# Editing a minibinder against a GspE N-terminal domain

A phenylalanine on a loop, next to a proline, marks this binding site, with a strand and charged side chains nearby. The target is the type II secretion system protein GspE N-terminal domain-containing protein from a Verrucomicrobiota bacterium.

Target sequence: MLPDNLTLGRLCVPFDLISRTIMVACCNPFDAAGRAAVQQSLDYTVSWYLARPAAIERTLHDVYRLEVRG

Starting 78-residue minibinder: GPILAPIIDTGDEIIITASNADSPEEIIDILEEFFEREGIPFSYVLKEESEDKNAYIYKYHVNVDGKEHPLTIILLKN

Modelled complex:
Amino acid sequence: MLPDNLTLGRLCVPFDLISRTIMVACCNPFDAAGRAAVQQSLDYTVSWYLARPAAIERTLHDVYRLEVRG
Amino acid sequence: GPILAPIIDTGDEIIITASNADSPEEIIDILEEFFEREGIPFSYVLKEESEDKNAYIYKYHVNVDGKEHPLTIILLKN
Repeated sequence: MLPDNLTLGRLCVPFDLISRTIMVACCNPFDAAGRAAVQQSLDYTVSWYLARPAAIERTLHDVYRLEVRG
Repeated sequence: GPILAPIIDTGDEIIITASNADSPEEIIDILEEFFEREGIPFSYVLKEESEDKNAYIYKYHVNVDGKEHPLTIILLKN
């Protein structure tokens, strides 16, 4: 579970959970501070995946009912 | 469609892995979509083959916040 300022503000979205690893999509692979903040907010191991900004925005909207303006 | 490629941050570089016959152009296209939104330039440096010959290795530089950062894209052969 991630707060809105991490998902919308960093443009990332959790999309799967396998065992104790949560899989998170992002579009900025150089945002180490954002990745650290997300990892600190979770009691899971986080695996990071590159995805298109539009796909992340769609998932945030369709799955999490969040709207990205940016 | 959306491409989900693993990101590994070693602290010294960012490594993004594409599997099988996928080309690095798809990974670059994803990054270009974001980098164009943010005005972040990047450039191709070189292509090489891994020592075990199981992968092609593409290297780029990305200019983030006025500094160049290495980016490595690994295209796994099948």

All structures and binding changes here come from computer prediction, not from laboratory measurement. Each design edits the parent sequence, meaning the best one so far.

## P70A

Problem: Binder Pro70, in strand 5, only grazes target Phe30. Is the P70A design predicted to bind more tightly than the parent sequence?

Solution: Yes, tighter binding is predicted, and the edit is kept. Alanine also just grazes the ring, so the contacts do not explain the gain.

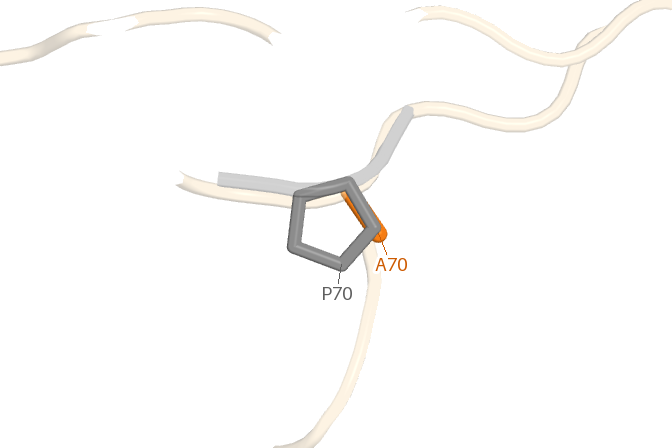
P70A, with the old side chain gray and the new one orange; target residues, blue in close-ups, are too distant to appear here. In every panel, a dashed line is a polar contact in that particular model; the text counts only contacts that most of the models share.

## A5S

Problem: Binder Ala5, in strand 1, shares a backbone hydrogen bond with target Leu50. Is predicted binding preserved, improved or reduced following A5S?

Solution: Reduced, so alanine stays. The hydrogen bond survives, leaving no clear cause in the contacts.

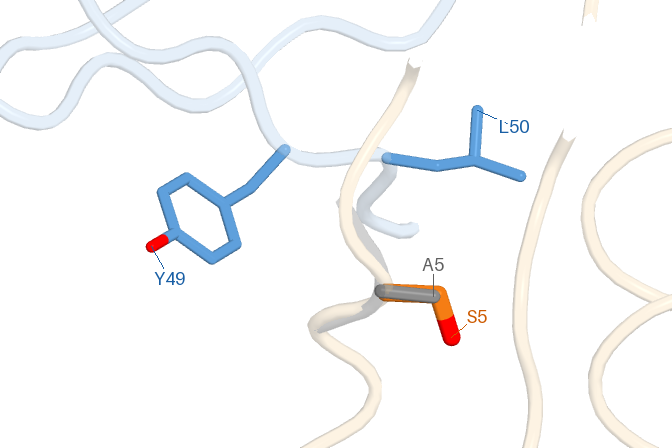
A5S beside target Tyr49 and Leu50.

## P6K

Problem: Binder Pro6, in strand 1, rests against target Tyr49. Is the P6K design expected to bind worse?

Solution: No, it is expected to bind better, and joins the parent sequence. Lysine keeps that contact, though binder Asp29 loses a salt bridge to target Arg52. Removing proline may let the strand pair more comfortably with the target.

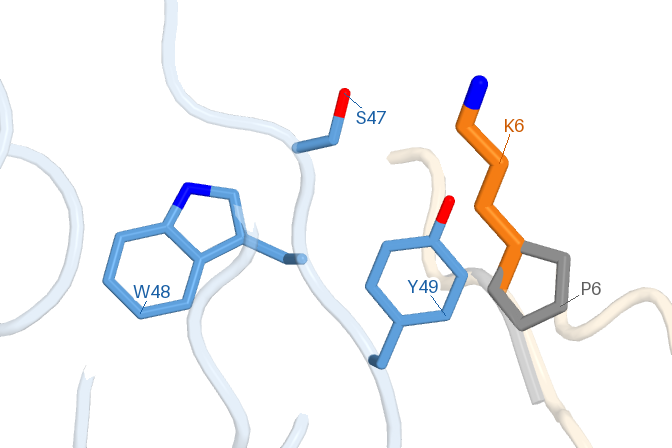
P6K with target Ser47, Trp48 and Tyr49.

## E33R

Problem: Binder Glu33, in helix 1, forms a salt bridge with target Arg52 and touches Pro53. Does E33R help, hurt or leave predicted binding alone?

Solution: It hurts, and is dropped. The new arginine finds no lasting partner, probably because like charges now repel where opposite charges attracted.

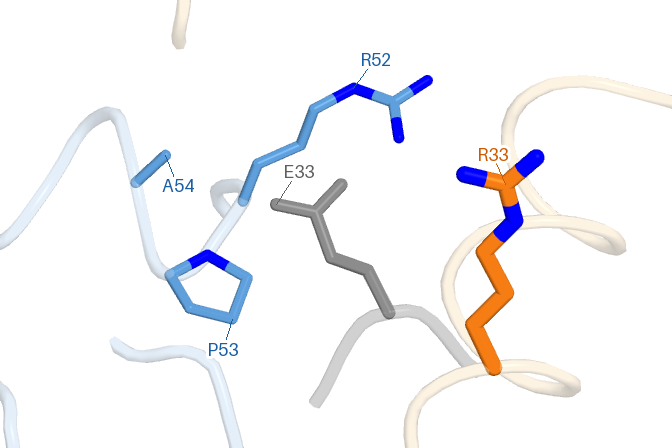
E33R with target Arg52, Pro53 and Ala54.

## F34Y

Problem: Binder Phe34, in helix 1, lies against target Cys27, Asn28 and Pro53. Is F34Y likely to reinforce the modelled interaction?

Solution: Yes, reinforcement is predicted, and the edit is carried forward. Tyrosine retains those contacts and reaches target Leu11, suggesting that its hydroxyl extends the ring's coverage of this surface.

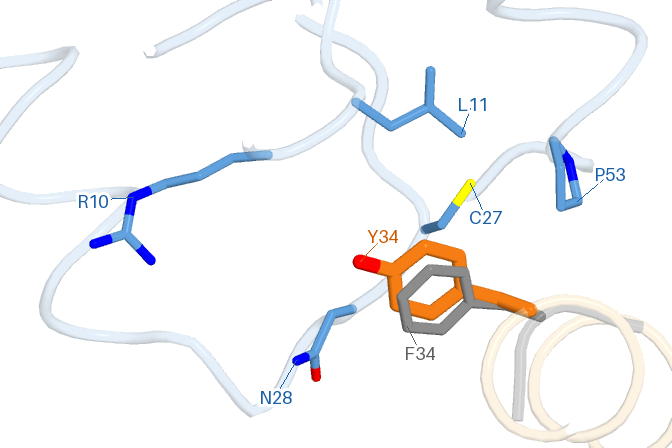
F34Y among target Leu11, Cys27, Asn28 and Pro53.

## L31R

Problem: Binder Leu31, in helix 1, contacts target Pro29 and Leu50. What is the expected effect of L31R on binding?

Solution: Essentially none is expected, and leucine stays. Arginine merely brushes target Cys27 and Pro29, so the leucine's packing appears dispensable.

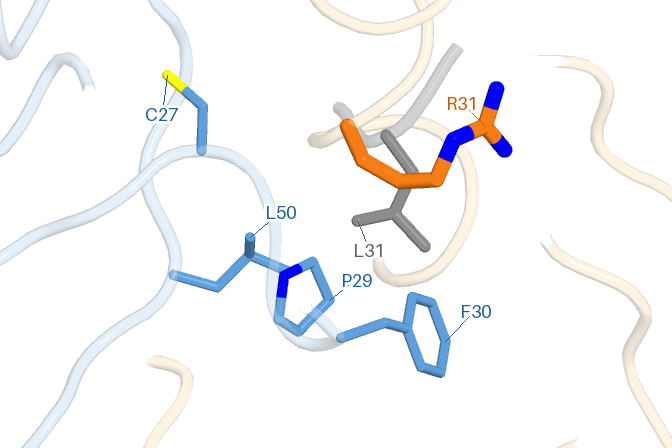
L31R with target Cys27, Pro29, Phe30 and Leu50.

## I16E

Problem: Binder Ile16, in strand 2, sits against target Pro29. Is the I16E design predicted to bind more tightly than the parent sequence?

Solution: No, predicted binding is far weaker, and the edit is discarded. Glutamate holds no stable contact, and the binder shifts, losing the backbone bond between its Ala5 and target Leu50. A charge is probably costly in this hydrophobic spot.

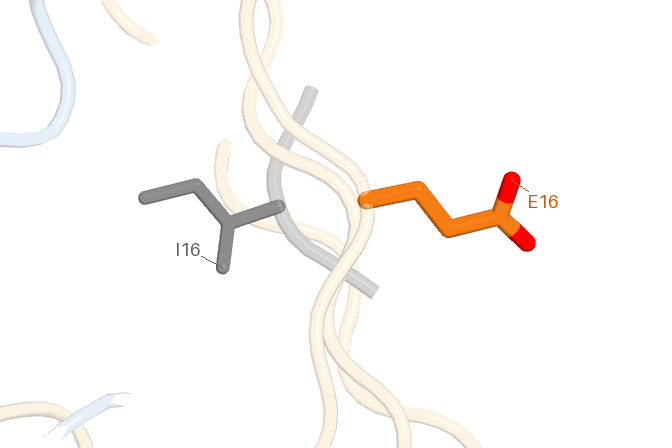
I16E, with no target residue near enough to draw.

## I30F

Problem: Binder Ile30, in helix 1, touches target Leu50 and Arg52. Following I30F, is modelled binding preserved, improved or reduced?

Solution: Reduced, so isoleucine remains. The ring additionally reaches target Pro53, but binder Ile14 and Leu31 lose target Pro29, and binder Glu33 loses its salt bridge. Despite new contacts elsewhere, the bulk seems to disturb the fit.

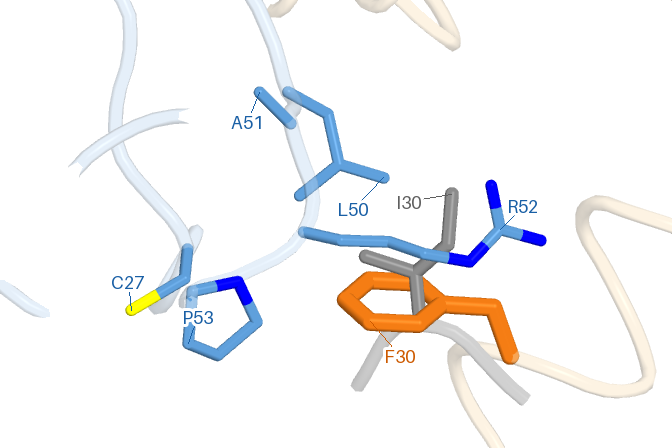
I30F with target Leu50, Ala51, Arg52 and Pro53.

## I30V

Problem: I30V shortens the same binder isoleucine beside target Leu50 and Arg52. Is this design predicted to bind worse?

Solution: No, about equally, and the parent sequence stands. Valine keeps both contacts, suggesting that a compact branched side chain is enough.

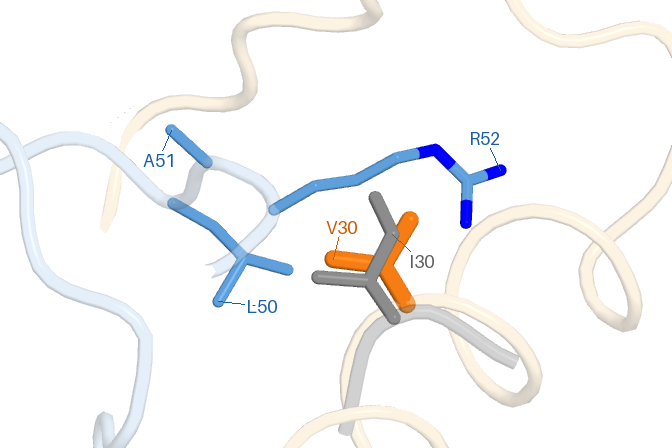
I30V beside target Leu50, Ala51 and Arg52.

## D29S

Problem: Binder Asp29, in helix 1, now only skims target Arg52. How does D29S rate for predicted binding: helpful, harmful or neutral?

Solution: Neutral, and it is not kept. Serine hydrogen-bonds to that arginine, perhaps just offsetting the loss of a negative charge nearby.

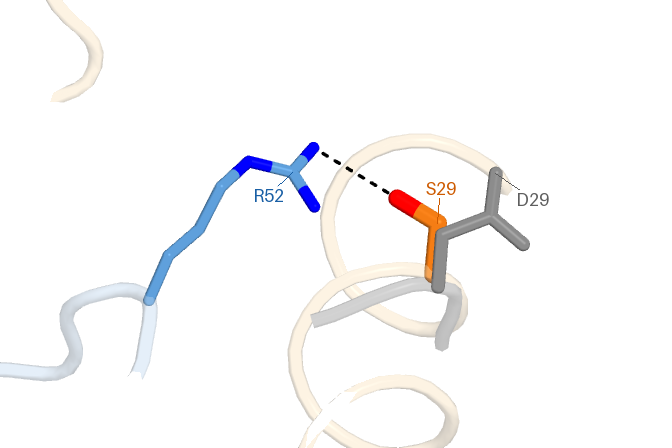
D29S beside target Arg52.

## E26Q

Problem: Binder Glu26, in helix 1, makes marginal contact with target Arg52. Is E26Q likely to reinforce the computed interaction?

Solution: No, it is likely left as is, and glutamate stays. Glutamine has no persistent target contact, so this peripheral charge probably contributes little.

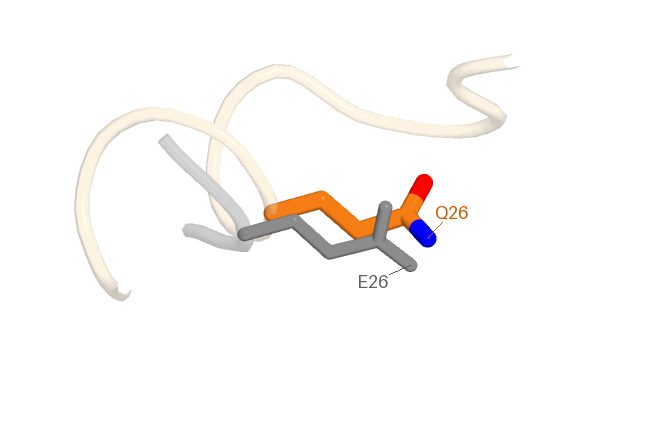
E26Q, with no target residue within drawing range.

## R37I

Problem: Binder Arg37, in helix 1, leans on target Pro53 and forms a salt bridge with Glu57. What is R37I expected to do to binding?

Solution: It is expected to diminish binding, and is dropped. Isoleucine loses both contacts, presumably lacking the reach and charge they require.

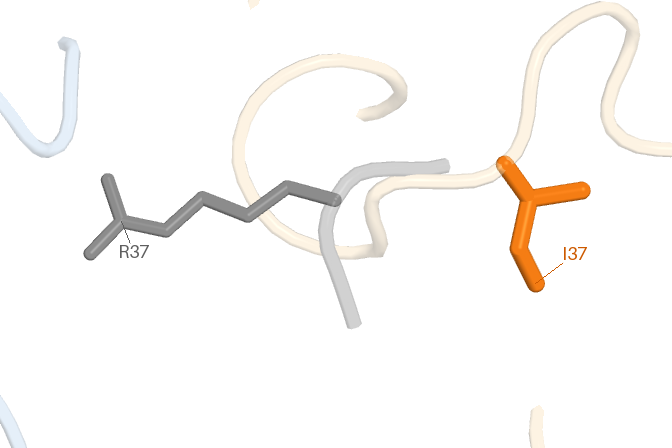
R37I, with the old binder overlaid on the new and no target residue close enough to show.

## A5Q

Problem: A5Q replaces the binder alanine whose backbone pairs with target Leu50. Is tighter binding predicted than for the parent sequence?

Solution: No, weaker binding is predicted, so alanine remains. The backbone bond persists, but binder Arg37 loses target Pro53 and Glu57. Since serine also fares worse, a small nonpolar residue may fit best.

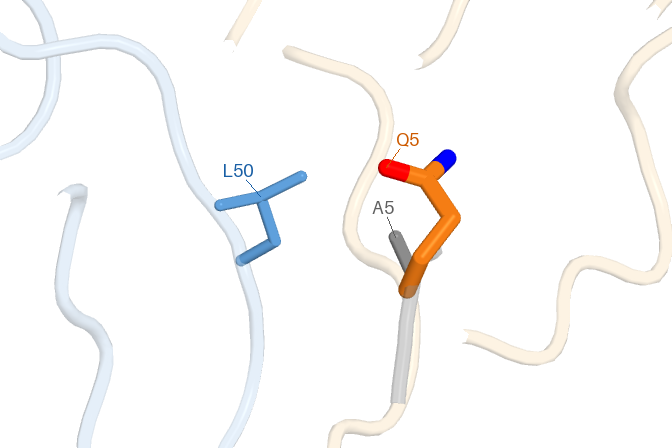
A5Q beside target Leu50.

## Y34W

Problem: Binder Tyr34 covers target Leu11, Cys27, Asn28 and Pro53. Does Y34W preserve, improve or reduce predicted binding?

Solution: It preserves it, and tyrosine stays. Tryptophan covers the same residues, suggesting that reach, more than the hydroxyl itself, explains tyrosine's advantage over phenylalanine.

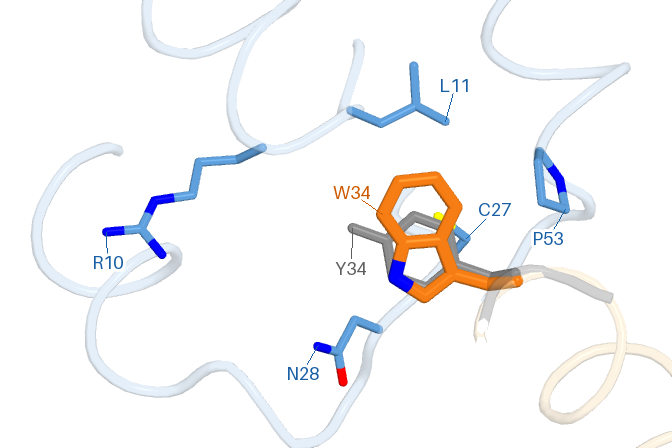
Y34W among target Leu11, Cys27, Asn28 and Pro53.

## F35Y

Problem: Binder Phe35, in helix 1, nestles against target Asn28 and Phe30. Is the F35Y design expected to bind worse?

Solution: No, about equally, leaving the parent sequence unchanged. Tyrosine gives up target Phe30 but adds a hydrogen bond to Asn28, apparently an even trade.

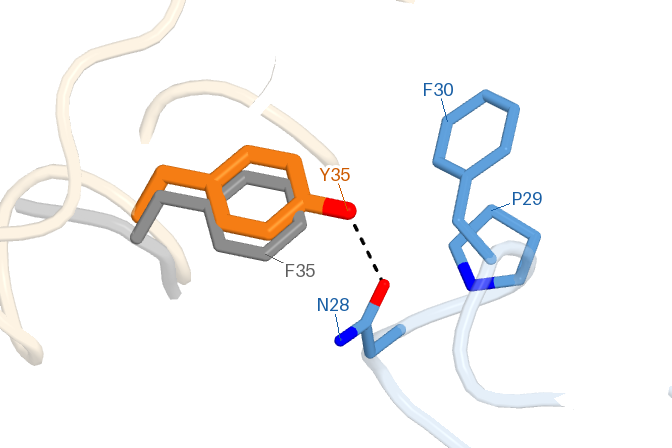
F35Y with target Asn28, Pro29 and Phe30.

## E33D

Problem: Binder Glu33 pairs with target Arg52 and touches Pro53. Is E33D predicted to help, hurt or be neutral?

Solution: Neutral, so glutamate remains. Aspartate keeps both interactions. Taken with E33R, this suggests that charge matters more than length here.

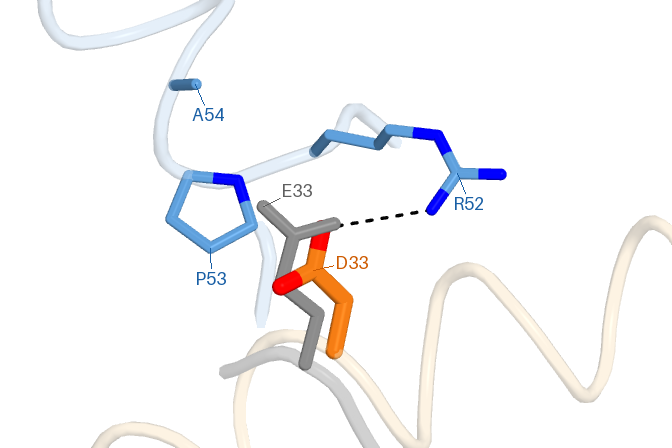
E33D with target Arg52, Pro53 and Ala54.

## F35W

Problem: F35W enlarges the binder ring that meets target Asn28 and Phe30. Is the modelled interaction likely to be reinforced?

Solution: No, it is likely undermined, and phenylalanine stays. Tryptophan touches target Pro29 and Phe30 but leaves Asn28, while binder Arg37 loses its salt bridge. The double ring may be too bulky where phenylalanine and tyrosine both fit.

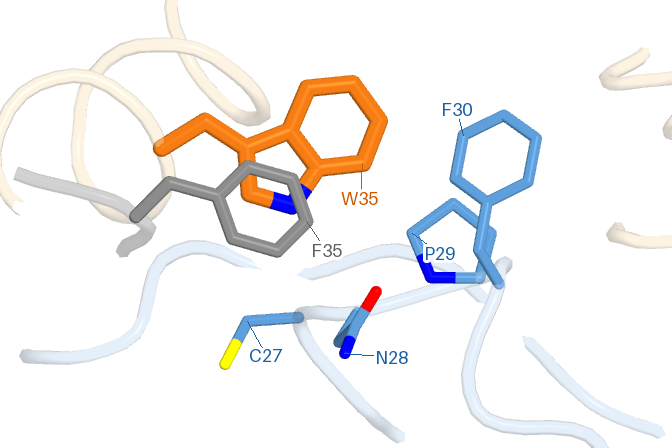
F35W with target Cys27, Asn28, Pro29 and Phe30.

## P70A, P6K and F34Y together

The best design carries these three edits and is predicted to bind far better than the start. Its interface is modelled with confidence and also shows binder Lys6 hydrogen-bonding to target Ser47.

Final sequence: GPILAKIIDTGDEIIITASNADSPEEIIDILEEYFEREGIPFSYVLKEESEDKNAYIYKYHVNVDGKEHALTIILLKN

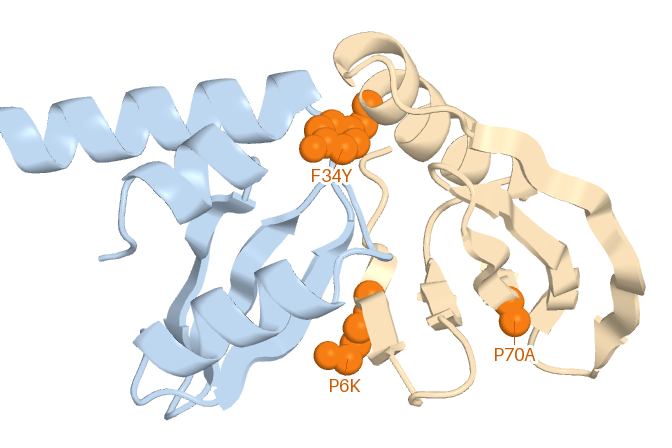
The final complex, with the target pale blue, the binder pale orange and the side chains changed by P6K, F34Y and P70A as orange spheres.

## What this target wants

The predictions favor a binder strand that pairs with target Trp48 and Leu50 through the backbones of binder Ile7 and Ala5, with lysine rather than proline between them. Binder Ile7, Ile14 and Ile16 give target Pro29 a hydrophobic cover, while binder Ile14, Phe35, Val62, Val64, His69 and Leu71 surround target Phe30. Most of these positions are untested, as is the salt bridge from binder Asp9 to target Arg35. Alanine is favored over proline at binder position 70, for unclear reasons.

On the binder helix, the predictions favor isoleucine or valine at 30, tyrosine or tryptophan at 34, and phenylalanine or tyrosine at 35. They also favor complementary charges: an acid at 33 facing target Arg52, and arginine at 37 facing target Glu57.

In the binder, they disfavor serine or glutamine at 5, phenylalanine at 30, arginine at 33, tryptophan at 35, isoleucine at 37 and, above all, glutamate at 16.